Q: The target is an RNA polymerase sigma-70 region 4 domain-containing protein from Bacillaceae.

Target sequence: MEGISKFEKDYPLETPEGVYALFVDYDHVKSSAYDKTDFDAVDLLIDFDKACSKVCKTERQGTAIYLVFTKHLTQREAAERMGISQQAIHQLIWNVINKVSQYYRSSMHSVNGGFKA

Starting minibinder: EIERLVRELKRIARELVELPREASEVAARYAEKGGEDPEEYRREAEELSRKLDDLIDRLDRVRKELIRARRRQ

Predicted complex (target, then binder):
Amino acid sequence: MEGISKFEKDYPLETPEGVYALFVDYDHVKSSAYDKTDFDAVDLLIDFDKACSKVCKTERQGTAIYLVFTKHLTQREAAERMGISQQAIHQLIWNVINKVSQYYRSSMHSVNGGFKA
Amino acid sequence: EIERLVRELKRIARELVELPREASEVAARYAEKGGEDPEEYRREAEELSRKLDDLIDRLDRVRKELIRARRRQ
Repeated sequence: MEGISKFEKDYPLETPEGVYALFVDYDHVKSSAYDKTDFDAVDLLIDFDKACSKVCKTERQGTAIYLVFTKHLTQREAAERMGISQQAIHQLIWNVINKVSQYYRSSMHSVNGGFKA
Repeated sequence: EIERLVRELKRIARELVELPREASEVAARYAEKGGEDPEEYRREAEELSRKLDDLIDRLDRVRKELIRARRRQ
């Protein structure tokens, strides 16, 4: 079984590490979903894009995300480009990542209304 | 290989996510002792800062490796 089940295993979006992994692997996941005509995965990616847009409140956050995940710079290289410390880049990026994971945690609770093990 | 890299990526990312909790535990121990050893607290905080930089660097290395591996597919 592929598609959504493997997606949820590799990229558990309710966790920050799952969100990070999807940011890193985004181009591959998107290309694979379209190649397999996996509409459920495509819908999840569209929702992910919307969540990222809503969460990313500042131009500096957007710049950090772009440099690291689109331009594939290391966080040290992004820090140098932006004239800030590596730890500042970390905070910009992980603030976005944590808020995206919170969106997915809230959506799970809202939809089901119940506790999951 | 790809599966290994994704797993390693998530493992390192989880260590990064746990650092604020470790920092809180260090702060809690210091507060529990009535703030009696501020130099020990500073040393532990500096060690966590170095750990953060190391994990960021390690995560960047695995991320680059995954990108390269995906490009060869």

A: All structures and binding effects here are predictions from modelled interfaces, not measurements.

Q: Is a design with leucine in place of Asp57 worse at binding than the starting one?

A: Yes, it is predicted to be worse. Asp57, on the binder's second helix, forms a salt bridge with target Arg76, while uncharged leucine finds no steady partner. Binder Asp53 also loses its hydrogen bond to target Gln86, and gains elsewhere apparently cannot compensate.

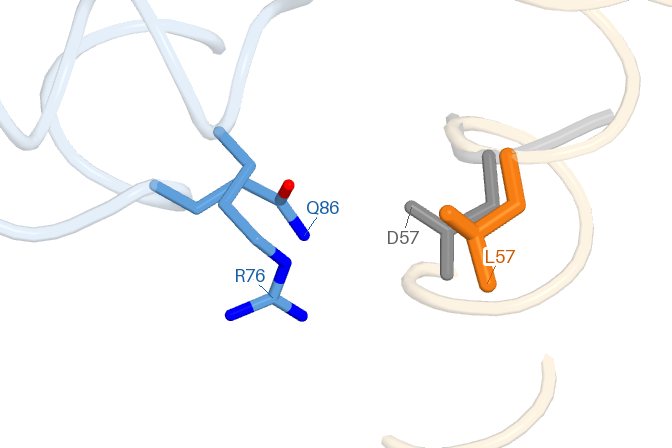
Leucine (orange) in place of Asp57 (gray), with target Arg76 and Gln86 (blue). Here and below, any dashes link polar atoms that lie close in one sampled model; the text goes by what most predictions agree on, which may be fewer bonds.

Q: Would ordering serine in place of Arg14, leucine for Val17, glutamate for Asp57 and proline for Asp60 give me a better binder?

A: No, a far worse one is predicted, with no reliable placement on the target. Asp60 normally hydrogen-bonds to the backbone of target Gln75. Proline cannot do that and may distort the second helix, though any of the four mutations could contribute.

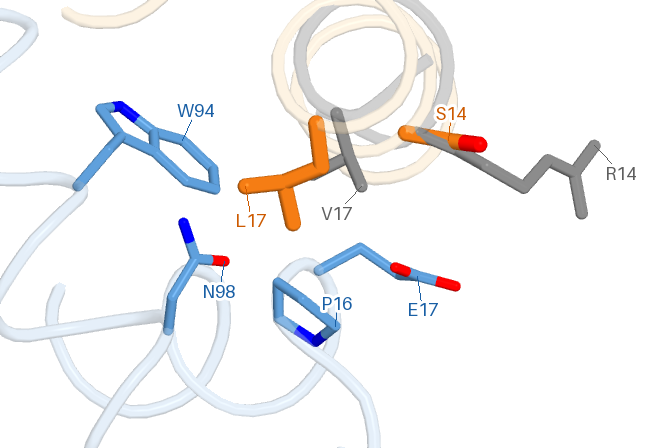
Leucine for Val17 and serine for Arg14, overlaid on the earlier pose, with target Pro16, Glu17 and Trp94.

Q: With threonine in place of Leu9, methionine for Lys64, alanine for Leu66 and valine for Arg70, do we lose affinity?

A: Yes, predicted affinity falls. On the first helix, Leu9 covers target Tyr20, Ala21 and Val24, whereas the smaller threonine meets Glu17 and Tyr20. Valine gives up Arg70's salt bridge to target Asp25 and hydrogen bond to His28. Either change may matter.

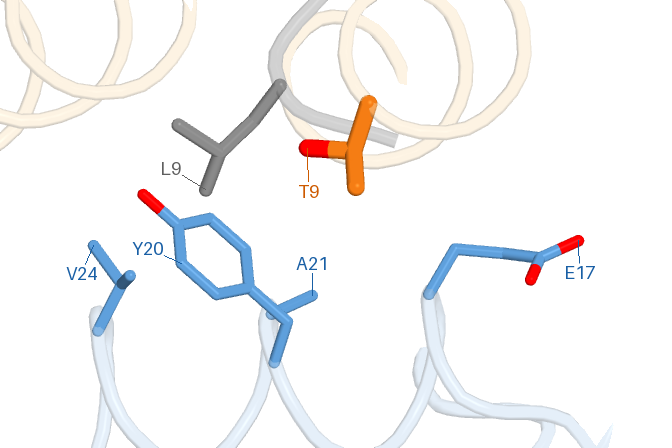
Threonine for Leu9, with target Glu17, Tyr20, Ala21 and Val24.

Q: Hypothetically, would glutamine in place of Glu15, asparagine for Pro20, isoleucine for Leu59 and phenylalanine for Leu66 make binding worse or better?

A: Better, by prediction, and this becomes the working design. Asparagine hydrogen-bonds to target His90 where proline had no lasting contact, and phenylalanine lies against target Val24 and Asp25, which leucine only grazed. Isoleucine keeps the contact with target Tyr20, and position 15 stays off the interface. The individual contributions are unresolved.

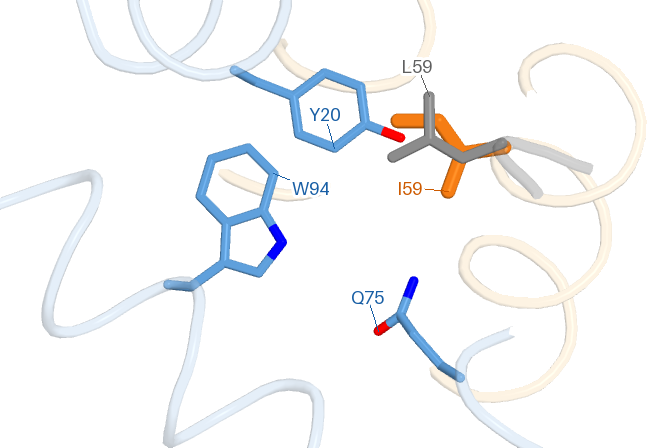
Isoleucine for Leu59, with target Tyr20, Gln75 and Trp94.

Q: Is this binder improved by glutamate in place of Ala13, tyrosine for Ser49, valine for Phe66 and serine for Gln73?

A: It appears not; predicted binding worsens greatly, and no dependable complex emerges. Ala13 nestles against target Glu17, Tyr20 and Trp94, where glutamate could bring crowding and repulsion. Tyrosine might also disrupt Ser49's hydrogen bonds to target Gln87.

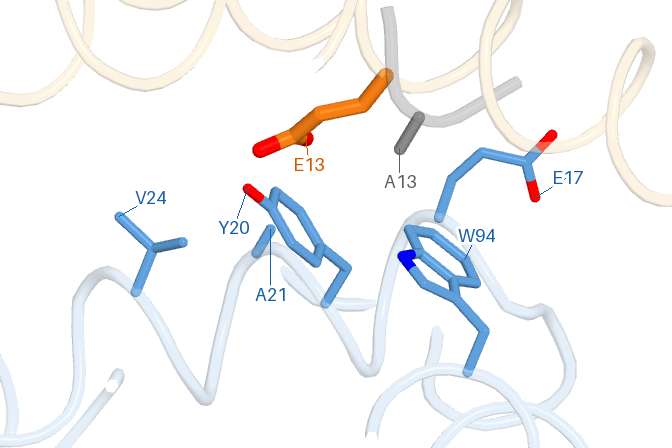
Glutamate for Ala13, with target Glu17, Tyr20 and Trp94.

Q: With histidine in place of Leu52, would you call the binder stronger or weaker?

A: Weaker, in the predictions. Leu52 rests against target Gln87 and His90. Histidine gains a hydrogen bond to His90 but leaves Gln87, with which binder Ser49 and Asp53 each lose a contact too. Nonpolar packing seems to suit this spot better.

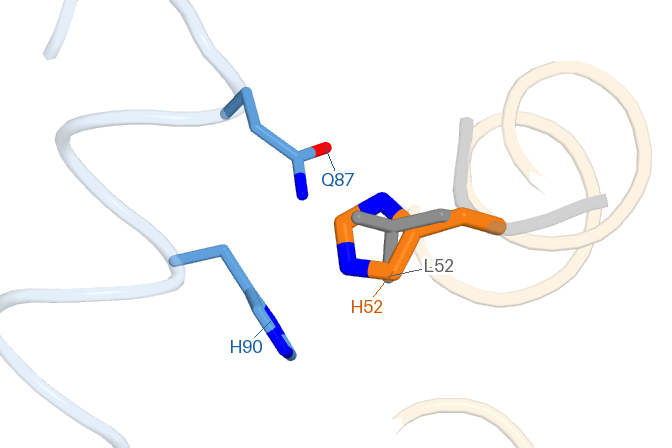
Histidine for Leu52, with target Gln87 and His90.

Q: Does threonine in place of Val17 make binding worse than in the working design?

A: No, it is predicted to be equivalent, and valine stays. Valine leans on target Pro16, while the similarly shaped but polar threonine only brushes Pro16 and Trp94. Loosening this contact seems to cost little.

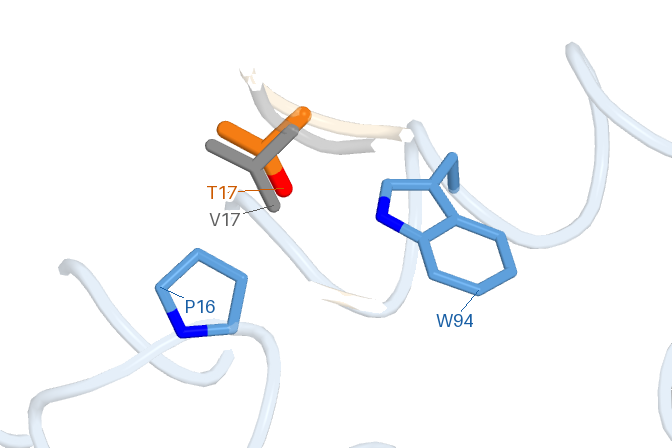
Threonine for Val17, with target Pro16 and Trp94.

Q: Would ordering arginine in place of both Glu3 and Lys10, histidine for Arg14 and glutamine for Phe66 give me a better binder?

A: No, a much worse one is expected. Binder Arg3 pairs with target Asp10 but approaches the like charge of target Lys6. Glutamine trades Phe66's packing for a hydrogen bond to target Asp25, while positions 10 and 14 still meet target Glu17. Repulsion and lost packing may outweigh the new polar contacts.

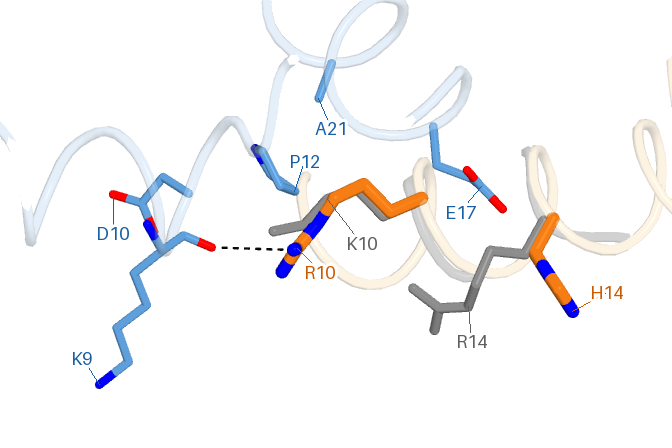
Arginine for Lys10 and histidine for Arg14, with target Lys9, Asp10 and Glu17.

Q: If we put methionine in place of Arg14, Leu52 and Arg71, and tyrosine in place of Asp60, do we lose affinity?

A: Yes, computed affinity falls steeply, and the binder's position becomes uncertain. Asp60 fits against target Thr74 and hydrogen-bonds to both the backbone and side chain of Gln75. A bulky ring may not fit there, although its effect is not isolated.

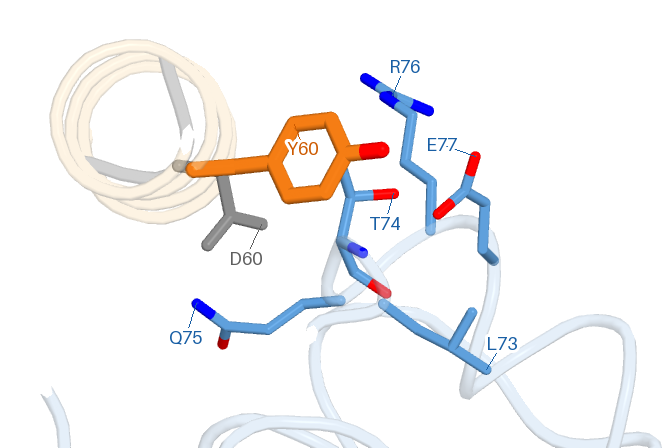
Tyrosine for Asp60, overlaid on the earlier pose, with target Thr74 and Gln75.

Q: Would tyrosine in place of Leu52, leucine for Ile56, aspartate for Arg63 and leucine for Arg70 make binding worse or better?

A: Far worse, by prediction, with no convincing bound arrangement. Arg63 donates hydrogen bonds to the backbone of target Val68 and Leu73, which aspartate cannot supply. Nor can leucine reproduce Arg70's salt bridge to target Asp25. Both losses plausibly contribute.

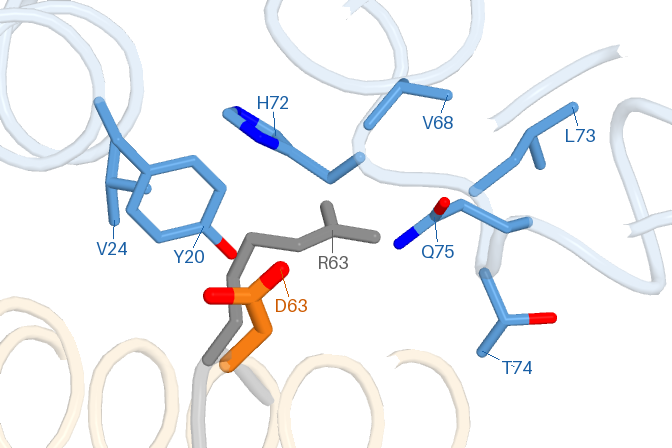
Aspartate for Arg63, overlaid on the earlier pose, with target Val24, Val68 and Leu73.

Q: Is the binder improved by proline in place of Val6, phenylalanine for Leu9, lysine for Arg70 and glycine for Arg71?

A: It appears not; modelled binding worsens sharply. Lysine keeps the salt bridge to target Asp25 but loses the hydrogen bond to His28. The first helix sheds contacts with target Glu17, Tyr20, Ala21 and Trp94. Proline and glycine may also destabilize the helices.

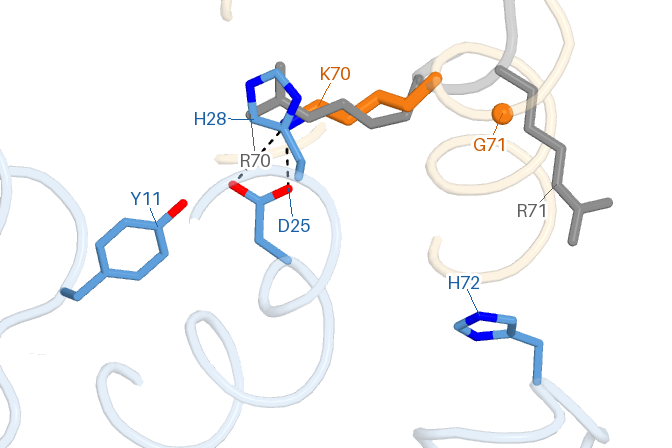
Lysine for Arg70 and glycine for Arg71, with target Asp25, His28 and His72.

Q: With leucine in place of Val6, is the result stronger or weaker?

A: Stronger, the predictions say, so leucine joins the working design. Valine hardly reaches target Asp10, while the longer leucine settles against it. That reach probably explains the gain, even though binder Leu9 loses contact with target Val24.

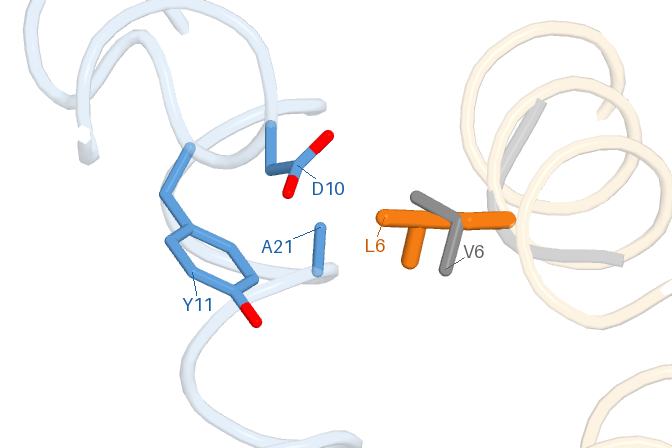
Leucine for Val6, with target Asp10, Tyr11 and Ala21.

Q: Is a design with tyrosine in place of Lys10, phenylalanine for Val17, isoleucine for Arg70 and glutamate for Gln73 worse at binding?

A: Yes, it is computed to be worse. Tyrosine finds new packing but lacks Lys10's hydrogen bonds to the backbone of target Lys9 and Asp10. Isoleucine forfeits the polar links to target Asp25 and His28, and position 17 loses target Trp94. The cost may be shared.

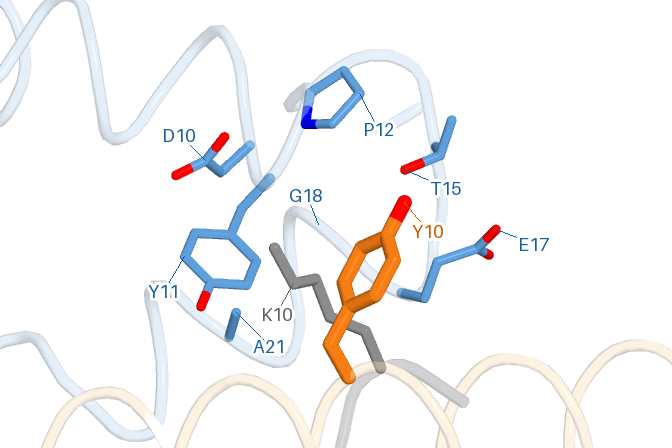
Tyrosine for Lys10, with target Tyr11, Glu17 and Gly18.

Q: Would ordering serine in place of Ile56 give me a better binder?

A: No, an equivalent one is predicted. Isoleucine lies against target Gln75, Gln86 and His90, which the small serine only skims. The contacts do not explain why that loss is tolerated.

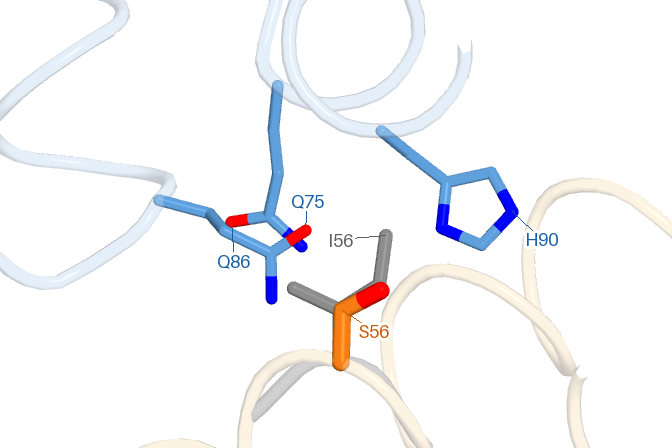
Serine for Ile56, with target Gln75, Gln86 and His90.

Q: If we put threonine in place of Ile56, do we lose affinity?

A: No, predicted affinity is kept. Threonine retains target Gln75 and Gln86 but loses His90. This polar patch seems to accept small hydroxyl side chains as readily as isoleucine, which stays in the working design.

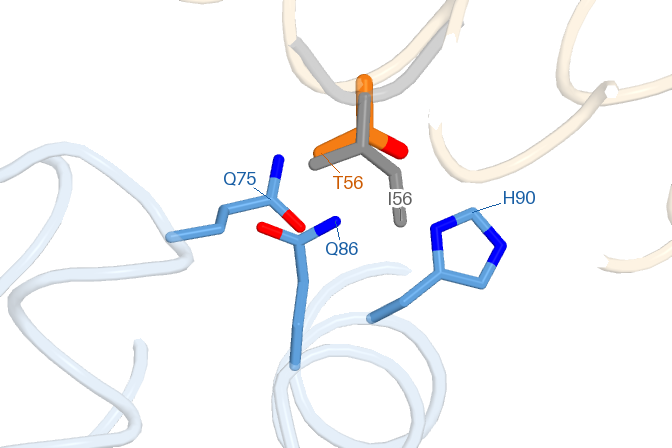
Threonine for Ile56, with target Gln75, Gln86 and His90.

Q: Hypothetically, would leucine in place of Arg14 make binding worse or better?

A: Neither, as modelled, so arginine remains. Both side chains rest against target Glu17, and arginine forms no salt bridge there, suggesting that its charge is dispensable.

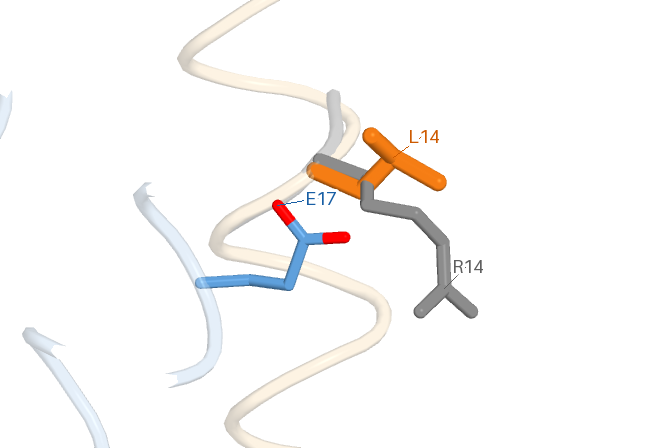
Leucine for Arg14, with target Glu17.

Q: Is the binder improved by glutamate in place of Lys10, leucine for Val17, and histidine for both Ile56 and Ile67?

A: It appears not; predicted binding is far worse, with no trustworthy structure of the complex. Glutamate cannot donate Lys10's hydrogen bonds and would put negative charge near target Asp10 and Glu17. That is one plausible cause among four mutations.

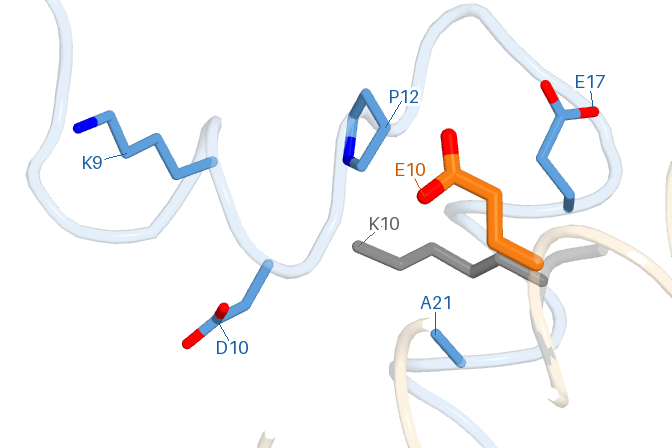
Glutamate for Lys10, overlaid on the earlier pose, with target Lys9, Asp10 and Glu17.

Q: With methionine in place of Lys64, would you call the binder stronger or weaker?

A: Neither; predicted binding is comparable, and lysine stays. Lys64 hydrogen-bonds to the backbone of target His72 and forms a salt bridge with Glu77. Methionine instead lies on target Thr74, apparently an even trade.

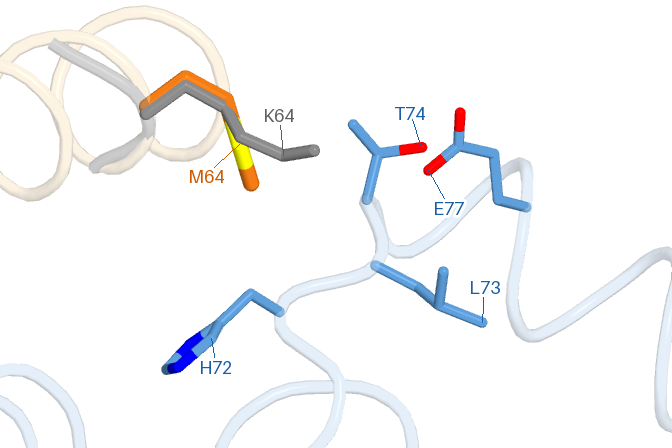
Methionine for Lys64, with target His72, Thr74 and Glu77.

Q: Which design is best overall?

A: The predictions favor the one with leucine in place of Val6, glutamine for Glu15, asparagine for Pro20, isoleucine for Leu59 and phenylalanine for Leu66.

Its sequence: EIERLLRELKRIARQLVELNREASEVAARYAEKGGEDPEEYRREAEELSRKLDDLIDRIDRVRKEFIRARRRQ

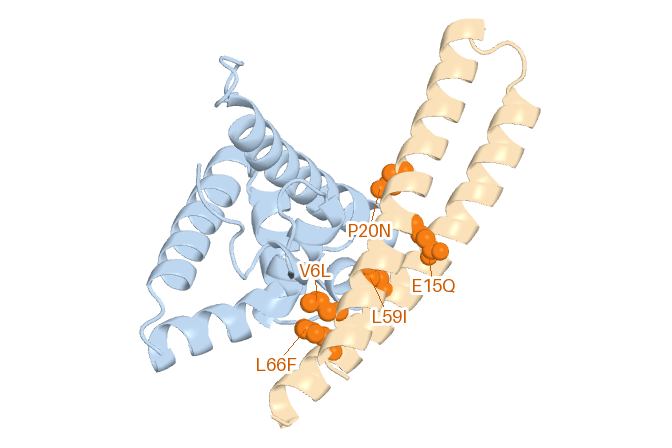
The final complex, with the target pale blue, the binder pale orange and mutated side chains as orange spheres.

Q: What does this target want from a binder?

A: Single mutations give the clearest predictions, favoring leucine at 6 against target Asp10, leucine at 52 against target Gln87 and His90, and aspartate at 57 opposite target Arg76.

Less certainly, combined mutations favor the binder's nonpolar Leu9, small Ala13 and aromatic Phe66, hydrogen bonding from Asn20, Ser49 and Asp60, and positive Lys10, Arg63 and Arg70 facing the target's backbone or acidic side chains. Binder positions 14, 17, 56 and 64 tolerate the single replacements tried.

The predictions suggest avoiding proline or glycine within the helices, bulk at 13 or 60, and like charges facing each other across the interface.